The target is the HTH-type transcriptional regulator Xre from Clostridia, possibly just one domain of it: MVDFGNTLKTLRLYNKMTQAQLAQKLGLTKSVISAYENGLRLPSYDILIHIAKIFKVTTDYLLNVETPNNIDLSGLSAAEKEALLKLIQAMKQKRLCNSEEHY
The binder is a nanobody, and this is the starting design: QVQLQESGGGLVQAGGSLRLSCAASGTSYIILGMGWYRQAPGKEREFVATIFDDGRTYYADSVKGRFTISRDNAKNTVYLQMNSLKPEDTAVYYCAVLVRSRSNPSVHRNYWGQGTQVTVSS

Structure prediction before any mutation:
């Protein structure tokens, strides 16, 4: 299984780019890039599109939906895709919180 | 499609060494990079090392000086030499490859091996 954070780090390193350089291109801070790469945050869909442009990859690849059995996002509006990303982020944050609460 | 075959895991005493290997096969893709991640029980998967097609290597701070990543381009095989092993190195180690389609350069994929267990006893 490949997650977004590991994919972003690999693309950034392959393209010889520091976290600070990527942050500047995205209008973000280095700490936000670090949070993406460590799996603590997911980007908004607009930021995801910008990342795809920078690295010349597809958003489907960044979301790990390019395999034949992945969820088909064709036919969804930009607003619907944004809502889906927010839902995924919320589900991941709930799992991290539950893990911390179950010491 | 790219298929990955991992080997080299096992049980070793602290201070010992192991060498992991991962062979990639498939003709539809260009391999841009190969690497290793590990996951201990109850922990999130963490980066260990990667080697890119131009020979650049990157290591997690926790393994620098002890682990060495290398590859044999003729065999499309990546190796991880693990020396001075510690109990905290105990994990399932996953081979990972980043590829680009030969026919459509905008198409990228990540492939993961099934994992190999490394256990370091104290």
């Amino acid at each position: 299984m490949v997650d977004f954070g590991n994919t972003l780090k690999t693309l950034r390193l392959y393209n010889k780019m520091t976290q600070a350089q990527l942050a500047q291109k995205l209008g973000l801070t280095k700490s936000v890039i670090s949070a993406y790469e460590n799996g603590l945050r997911l980007p908004s869909y607009d930021i995801l599109i910008h990342i795809a442009k920078i690295f010349k990859v597809t958003t489907d690849y960044l979301l790990n939906v390019e395999t034949p059995n992945n969820i088909d996002l064709s036919g969804l509006s930009a607003a619907e895709k944004e809502a889906l990303l927010k839902l995924i982020q919320a589900m991941k944050q709930k799992r991290l919180c539950n893990s911390e609460e179950h010491y | 499609q790219v298929q990955l075959q991992e080997s080299g895991g096992g049980l070793v005493q602290a201070g010992g060494s192991l060498r992991l290997s991962c062979a990639a096969s498939g003709t539809s893709y260009i391999i841009l990079g190969m690497g290793w991640y590990r996951q201990a029980p109850g922990k999130e998967r963490e980066f260990v090392a990667t080697i890119f097609d131009d020979g650049r290597t990157y290591y997690a701070d926790s393994v620098k000086g002890r682990f060495t990543i290398s590859r044999d381009n003729a065999k499309n095989t990546v190796y991880l030499q693990m020396n001075s092993l510690k109990p905290e190195d105990t994990a399932v180690y996953y081979c990972a490859v980043l590829v680009r389609s030969r026919s459509n350069p905008s198409v990228h994929r990540n492939y993961w091996g099934q994992g190999t267990q490394v256990t370091v006893s104290s």

Residues are numbered sequentially along each chain, so the nanobody numbers do not follow an antibody scheme. Proteins of this family use a helix-turn-helix fold to bind DNA. The structures and effects I describe are all computed, not measured: likely, but still unverified.

Let's look at the site. On the target, the nanobody faces a helical stretch running from V2 to Y14, and beside it a second patch around K56, V57, T58, Y61 and N64. The surface is mixed. L13, V57 and the rings of Y14 and Y61 offer greasy contact, T7 and T10 are small and polar, and K9 and K16 carry positive charge.

In the starting model, the binder's CDR1 places L32 against Y14. In CDR2, F52 sits over T10, L13 and Y14, D53 hydrogen-bonds to Y14, R56 reaches the backbone of L13 and Y14, and Y58 packs against L13. In CDR3, L98 rests on T10, H108 lies against V57 and Y61, and N110 hydrogen-bonds to T7 and Y61. The framework helps too: Y37 meets N6, F47 meets K9, W112 meets V2, and R45 hydrogen-bonds to the backbone of M1.

We begin in CDR3, with a candidate carrying S106->N and R109->L. It is predicted to bind much more weakly than the starting design, which stays the best design so far. Before the change, both residues sit at the edge: S106 grazes K56, V57 and T58, and R109 grazes Y61, E66, T67 and P68. Afterwards the model cannot place the binder with confidence, so there are no new contacts to read. Leucine does remove a positive charge that sat near the acidic E66, which may matter, but the pair cannot be separated.

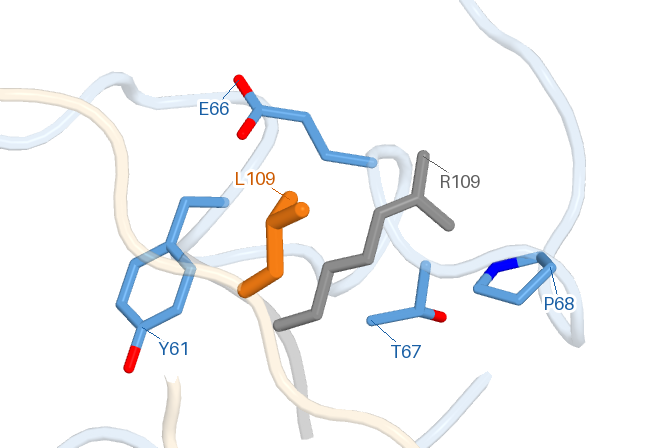
Close-up of R109->L, with the old side chain in gray, the new one in orange, and target residues Y61, E66, T67 and P68 in blue. Here and below, any dashes link polar atoms that lie close in one sampled model; the description keeps to bonds found in a majority of the models.

Now a single replacement in CDR2, F52->L. The candidate ranks lower than the best design so far, which is kept. F52 lays its ring against T10, L13 and Y14, at the middle of the site. Leucine is still greasy, but it has no ring, and the model loses its firm placement of the binder. The likely reason is that leucine offers less surface to this patch, and nothing aromatic to Y14.

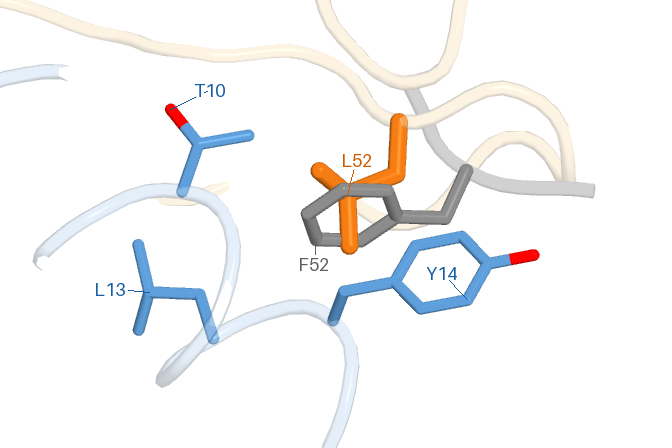
Close-up of F52->L, with target residues T10, L13 and Y14.

The next candidate combines D53->V in CDR2 with H108->Y in CDR3. The model expects a large loss of affinity, and the best design so far is unchanged. D53 both hydrogen-bonds to Y14 and packs against it, while H108 packs against V57 and Y61. With both replaced, no reliable pose remains. Valine's side chain cannot hydrogen-bond, so the link to Y14 is a plausible casualty. What tyrosine does at 108 stays hidden behind that.

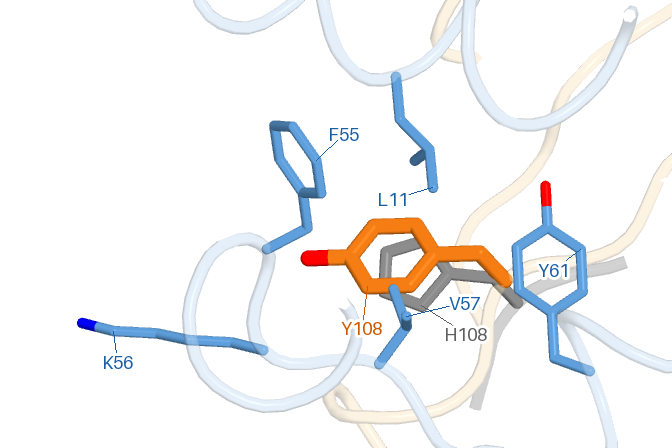
Close-up of H108->Y, the variant laid onto the earlier design's pose, with target residues L11, F55, K56, V57 and Y61.

Staying in CDR3, we have R109->V together with N110->Y. This candidate is much less likely to bind, by the model, and it is not carried forward. N110 is a small amide that hydrogen-bonds to T7 and Y61 and packs on Y61; R109 only skims its neighbors. The new pair leaves the binder without a dependable position. Perhaps a bulky, rigid ring fits poorly where a small amide sat, though the loss of arginine's charge could contribute as well.

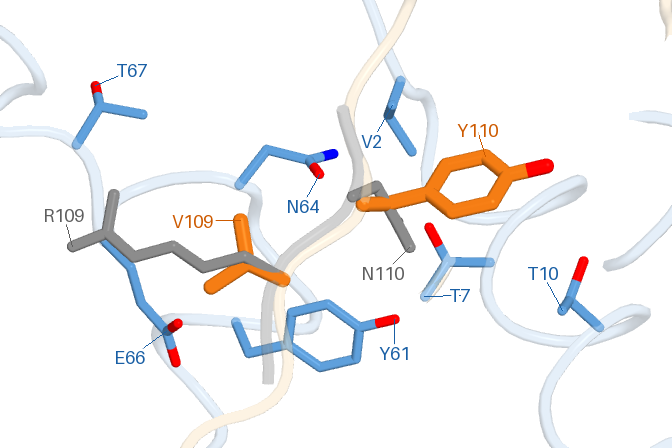
Close-up of N110->Y and R109->V, the variant laid onto the earlier design's pose, with target residues V2, T7, T10, Y61, N64, E66 and T67.

Here are two replacements that both end in phenylalanine: L32->F in CDR1 and Y58->F in CDR2. This candidate is predicted to bind more tightly, and it becomes the best design so far. The contacts hardly move. Position 32 still packs on Y14, now ring against ring, and position 58 still packs on L13, now without a hydroxyl. N110 even loses its hydrogen bond to T7. A fair inference is that greasier, aromatic surface suits Y14 and L13, but the two changes arrive together and share the credit.

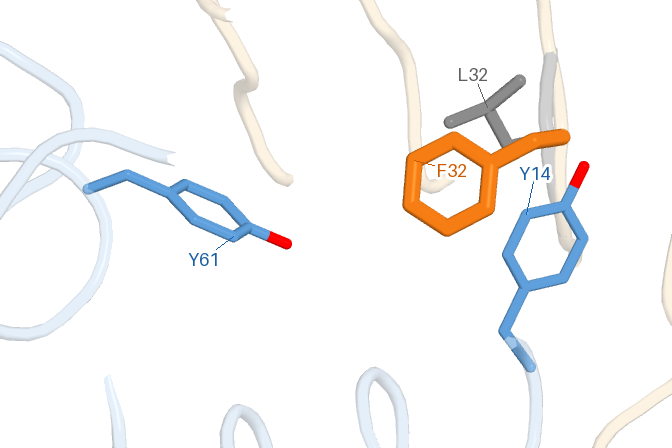
Close-up of L32->F, the old binder laid onto the new pose, with target residues Y14 and Y61.

On that new background, F52->L returns, this time with N110->T. The modelled interaction gets much weaker, so the best design so far stands. F52 again gives up its ring over T10, L13 and Y14. N110, which is hydrogen-bonded to Y61 and packed on it, becomes a shorter side chain with a hydroxyl in place of the amide. The binder's placement is no longer trustworthy. Leucine at 52 already ranks lower on its own in the starting design, so it probably contributes here; threonine's share is unknown.

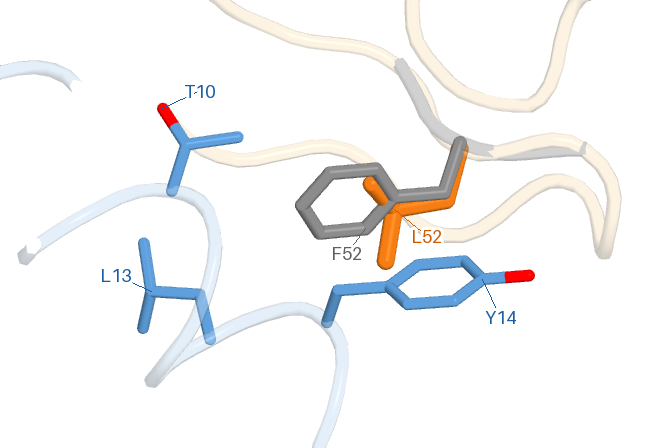
Close-up of F52->L, the variant laid onto the earlier design's pose, with target residues T10, L13 and Y14.

What about keeping the ring at 52 and adding one hydroxyl? That is F52->Y, alone. It ranks far lower than the best design so far, and F52 is kept. The old ring packs on T10, L13 and Y14; with tyrosine, the model finds no pose it can stand behind. Since shape and aromaticity are nearly the same, the added polar group is the natural suspect, perhaps because it sits badly in a largely greasy contact.

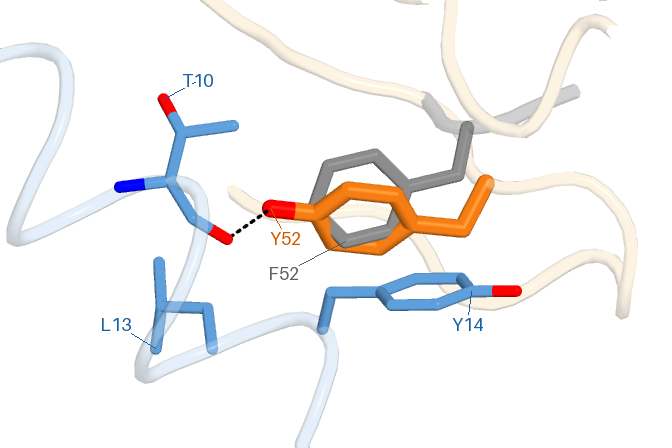
Close-up of F52->Y, with target residues T10, L13 and Y14.

Next come F58->Y, which restores the starting residue in CDR2, and N110->Q in CDR3. Affinity is expected to fall sharply, and neither replacement is kept. F58 packs on L13, and N110 hydrogen-bonds to Y61 and packs on it. The changes look mild: one hydroxyl added, one amide side chain lengthened. Yet the pose becomes uncertain. Tyrosine at 58 is tolerated in the starting design, so its presence alone does not account for the drop, and the contacts do not say what does.

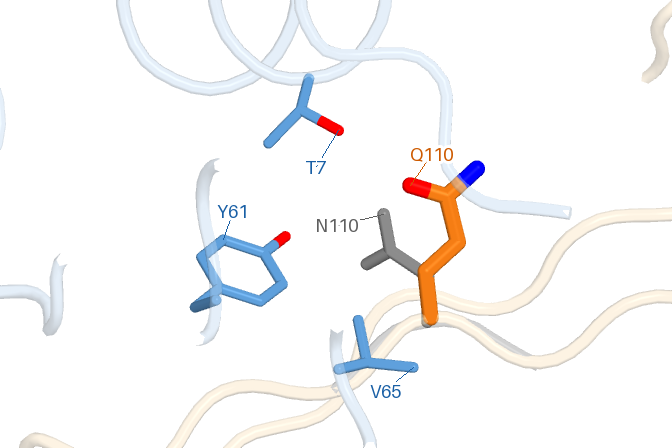
Close-up of N110->Q, the variant laid onto the earlier design's pose, with target residues T7, Y61 and V65.

A gentler replacement in CDR2 is D54->E, which keeps the negative charge and lengthens the side chain. The model ranks this candidate level with the best design so far, which is retained. D54 only brushes K16, and E54 only brushes Y14. Elsewhere, F47 now packs on K9 and N110 regains its hydrogen bond to T7, with no visible gain in rank. Position 54 sits at the margin, which probably explains why the change matters so little.

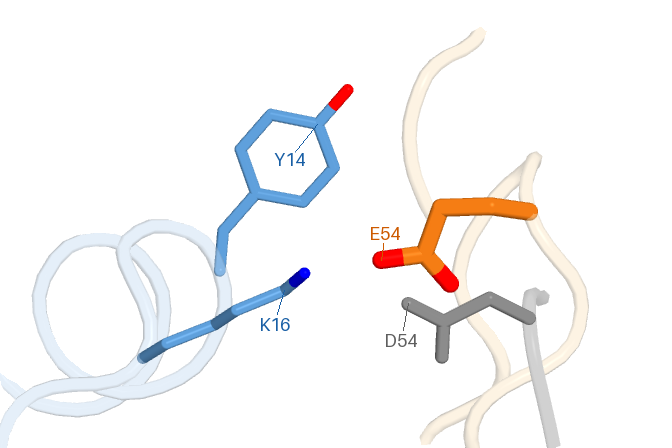
Close-up of D54->E, with target residues Y14 and K16.

One residue earlier in the loop, we try D53->W by itself. It is predicted to bind much more weakly, and the aspartate stays. D53 hydrogen-bonds to Y14 and packs on it. Tryptophan brings a large aromatic surface but no acid, and the binder loses its settled position. More ring surface near Y14 is evidently no substitute in the model, and the simplest inference is that the small, charged side chain is what suits this spot.

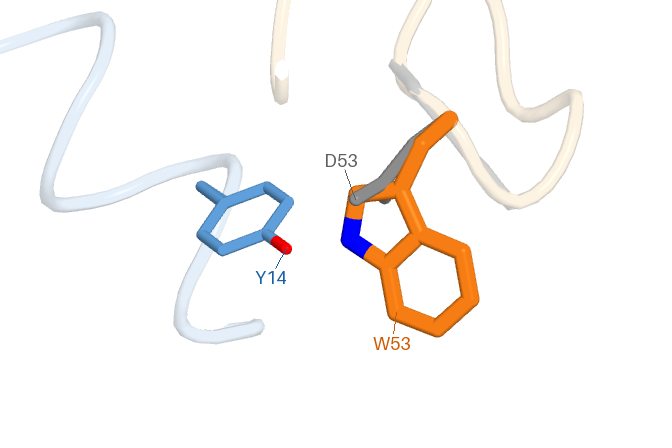
Close-up of D53->W, the variant laid onto the earlier design's pose, with target residue Y14.

Back in CDR3, a candidate pairs H108->W with R109->K. It falls far below the best design so far, which does not change. H108 packs on V57 and Y61, while R109 merely touches Y61. Lysine keeps the positive charge, so charge loss cannot be the explanation here. Tryptophan is much larger than histidine and may crowd V57 and Y61, but with no confident placement that remains a guess.

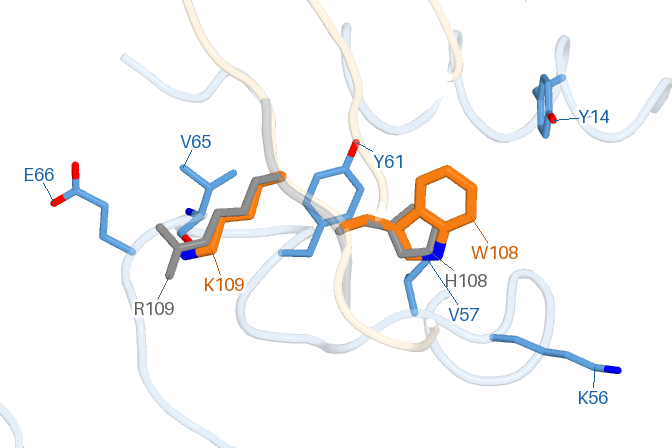
Close-up of H108->W and R109->K, the variant laid onto the earlier design's pose, with target residues Y14, K56, V57, Y61, V65 and E66.

In CDR1, F32->D swaps a ring for a small acid. By the model, this candidate is much less likely to bind, and F32 remains in the best design so far. F32 packs against the ring of Y14. Aspartate has no greasy surface to offer in return, and no well-defined interface survives. A charged group facing an aromatic ring is a poor trade, and that is the likely cause.

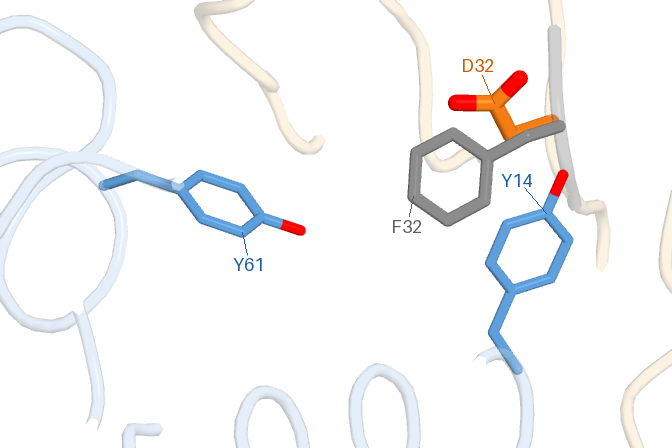
Close-up of F32->D, the variant laid onto the earlier design's pose, with target residues Y14 and Y61.

Two CDR2 replacements come together now, F52->M and R56->K. The predicted affinity drops steeply, and the best design so far keeps both original residues. F52 covers T10, L13 and Y14. R56 hydrogen-bonds to the backbone of L13 and Y14 and packs along K16, even though both carry positive charge. In the variant, none of this can be located with confidence. Methionine is flexible and greasy but not aromatic, so it may miss what phenylalanine provides; lysine's part cannot be told apart.

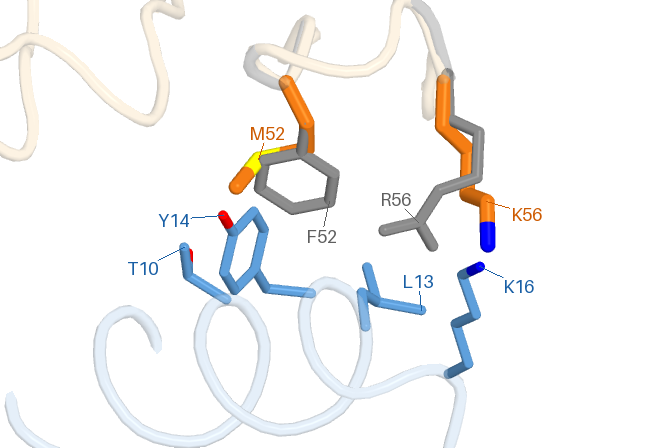
Close-up of F52->M and R56->K, the variant laid onto the earlier design's pose, with target residues T10, L13, Y14 and K16.

Then CDR3 again, with R100->Q and N110->R. This one comes out about even with the best design so far and does not replace it. R100 grazes Y14, and Q100 has no lasting contact at all. N110's hydrogen bond to Y61 gives way to a much richer set: R110 hydrogen-bonds to T7, N64 and the backbone of Y61, still packs on Y61, and forms a salt bridge with E66, whose opposite charge suits it. Its own backbone also hydrogen-bonds to E66. So many new contacts without a better rank is a useful caution, and the model gives no clear reason for it.

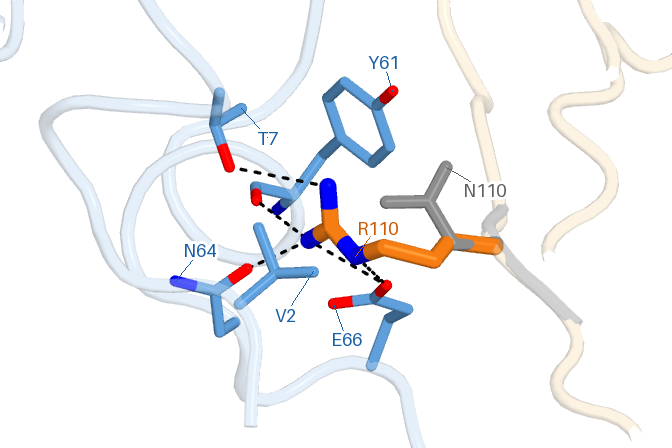
Close-up of N110->R, the old binder laid onto the new pose, with target residues V2, T7, Y61, N64 and E66.

A single CDR3 replacement follows, L98->H. The candidate ranks higher and becomes the best design so far. Leucine packs on T10, and so does histidine. Around it, F47 packs on K9 and N110 hydrogen-bonds to T7. Those same two contacts appear with D54->E, where the rank does not move, so they are not a full explanation. Histidine is more polar than leucine, which may suit a threonine better.

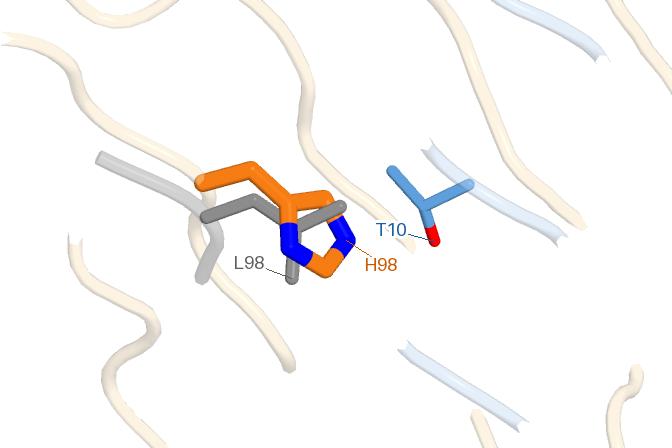
Close-up of L98->H, with target residue T10.

With histidine in place, we return to CDR2 for D53->N and F58->I. The modelled interaction becomes far weaker, and both replacements are dropped. This time there are contacts to compare. N53 keeps the hydrogen bond to Y14 but no longer packs on it, I58 still packs on L13, and F47 lets go of K9. The losses look small beside the size of the drop. Asparagine lacks aspartate's charge and isoleucine lacks a ring; either could matter.

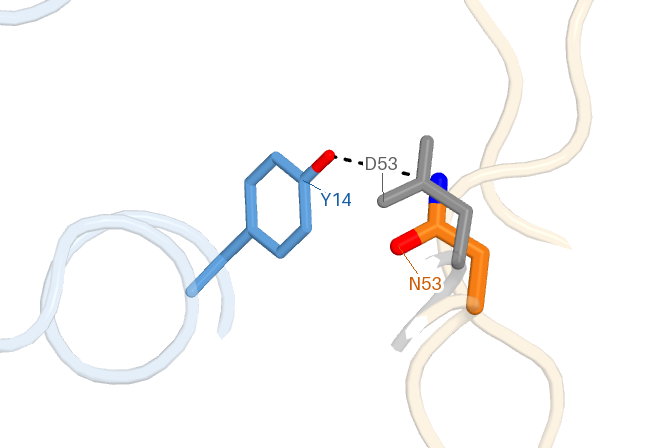
Close-up of D53->N, with target residue Y14.

Another candidate at position 53 carries D53->S, with R100->K in CDR3. It is expected to reduce affinity, and the best design so far holds. D53 and R100 both hydrogen-bond to Y14. Serine makes no steady contact with the target, and K100 only grazes the tyrosine. R109 now packs on E66, apparently without making up the difference. The weaker hold on Y14 is the likely reason, shared between the two positions.

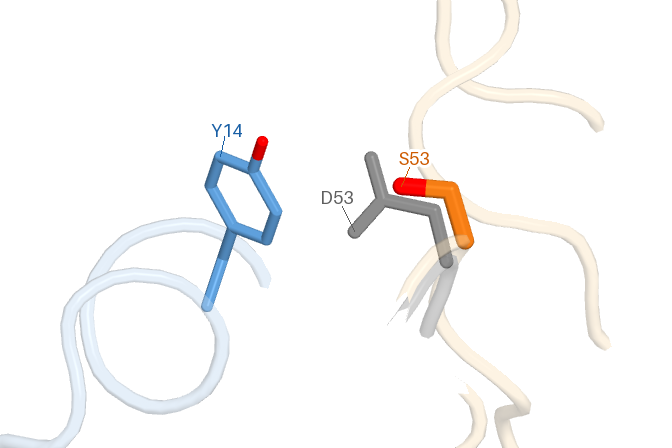
Close-up of D53->S, with target residue Y14.

Next, G33->A in CDR1 meets N110->Q in CDR3. This candidate is predicted to bind more tightly, and both replacements enter the best design so far. G33 has no steady contact, and A33 just touches T10. Q110 keeps the amide on a longer side chain: it hydrogen-bonds to T7 and to the backbone of Y61, and packs on both Y61 and N64. H98 now also packs on T7 and hydrogen-bonds to Y61, while R45 forms a salt bridge with D3. The extra reach of glutamine may help, but the gains are spread out and neither change can claim them alone.

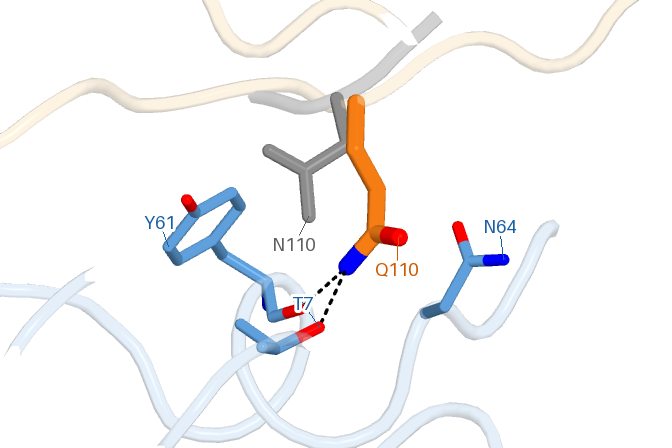
Close-up of N110->Q, with target residues T7, Y61 and N64.

That candidate is the best design overall, and it ranks far above the starting point. It carries L32->F, G33->A, Y58->F, L98->H and N110->Q: QVQLQESGGGLVQAGGSLRLSCAASGTSYIIFAMGWYRQAPGKEREFVATIFDDGRTFYADSVKGRFTISRDNAKNTVYLQMNSLKPEDTAVYYCAVHVRSRSNPSVHRQYWGQGTQVTVSS

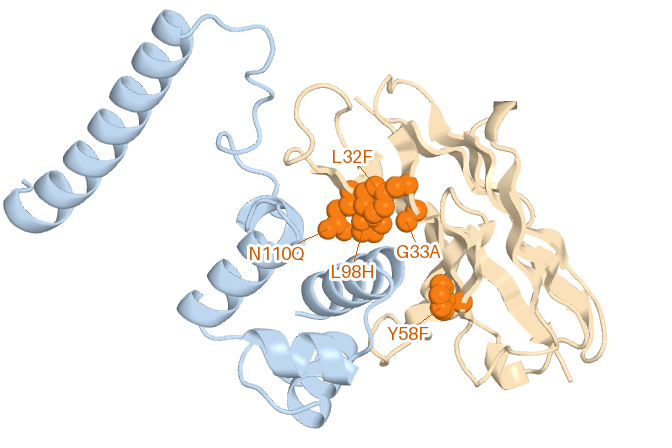
The whole final complex, with the target in pale blue, the binder in pale orange, and the side chains that differ from the start shown as orange spheres.

So what does this target want from a binder? The predictions favor a greasy, aromatic center around Y14 and L13, ringed by well-placed polar groups.

Position 52 gives the clearest lesson: keep phenylalanine. Leucine and tyrosine each rank lower alone, and methionine falls in company, so both the ring and the absence of a hydroxyl seem to count. Position 32 wants greasy surface against Y14. Leucine serves, phenylalanine is in the better design, and aspartate is best avoided. At 58, phenylalanine against L13 is the favored choice, though tyrosine also works in the starting design.

Position 53 favors aspartate facing Y14. Tryptophan fails there alone; valine, asparagine and serine all rank lower too, but only alongside other changes. Keeping R56 and H108 is prudent, since the candidates that replace them fall far, although neither is tested alone.

At 98, histidine is favored over leucine near T7, T10 and Y61. At 110, a side chain that can hydrogen-bond to T7 and Y61 looks useful, but context matters: glutamine belongs to one losing pair and one winning pair. Arginine there holds level, while tyrosine and threonine appear only in candidates that drop. Position 54 has room for a modest change.

Above all, the predictions favor protecting the contacts with Y14 first, and not trusting a longer list of contacts to mean a better binder.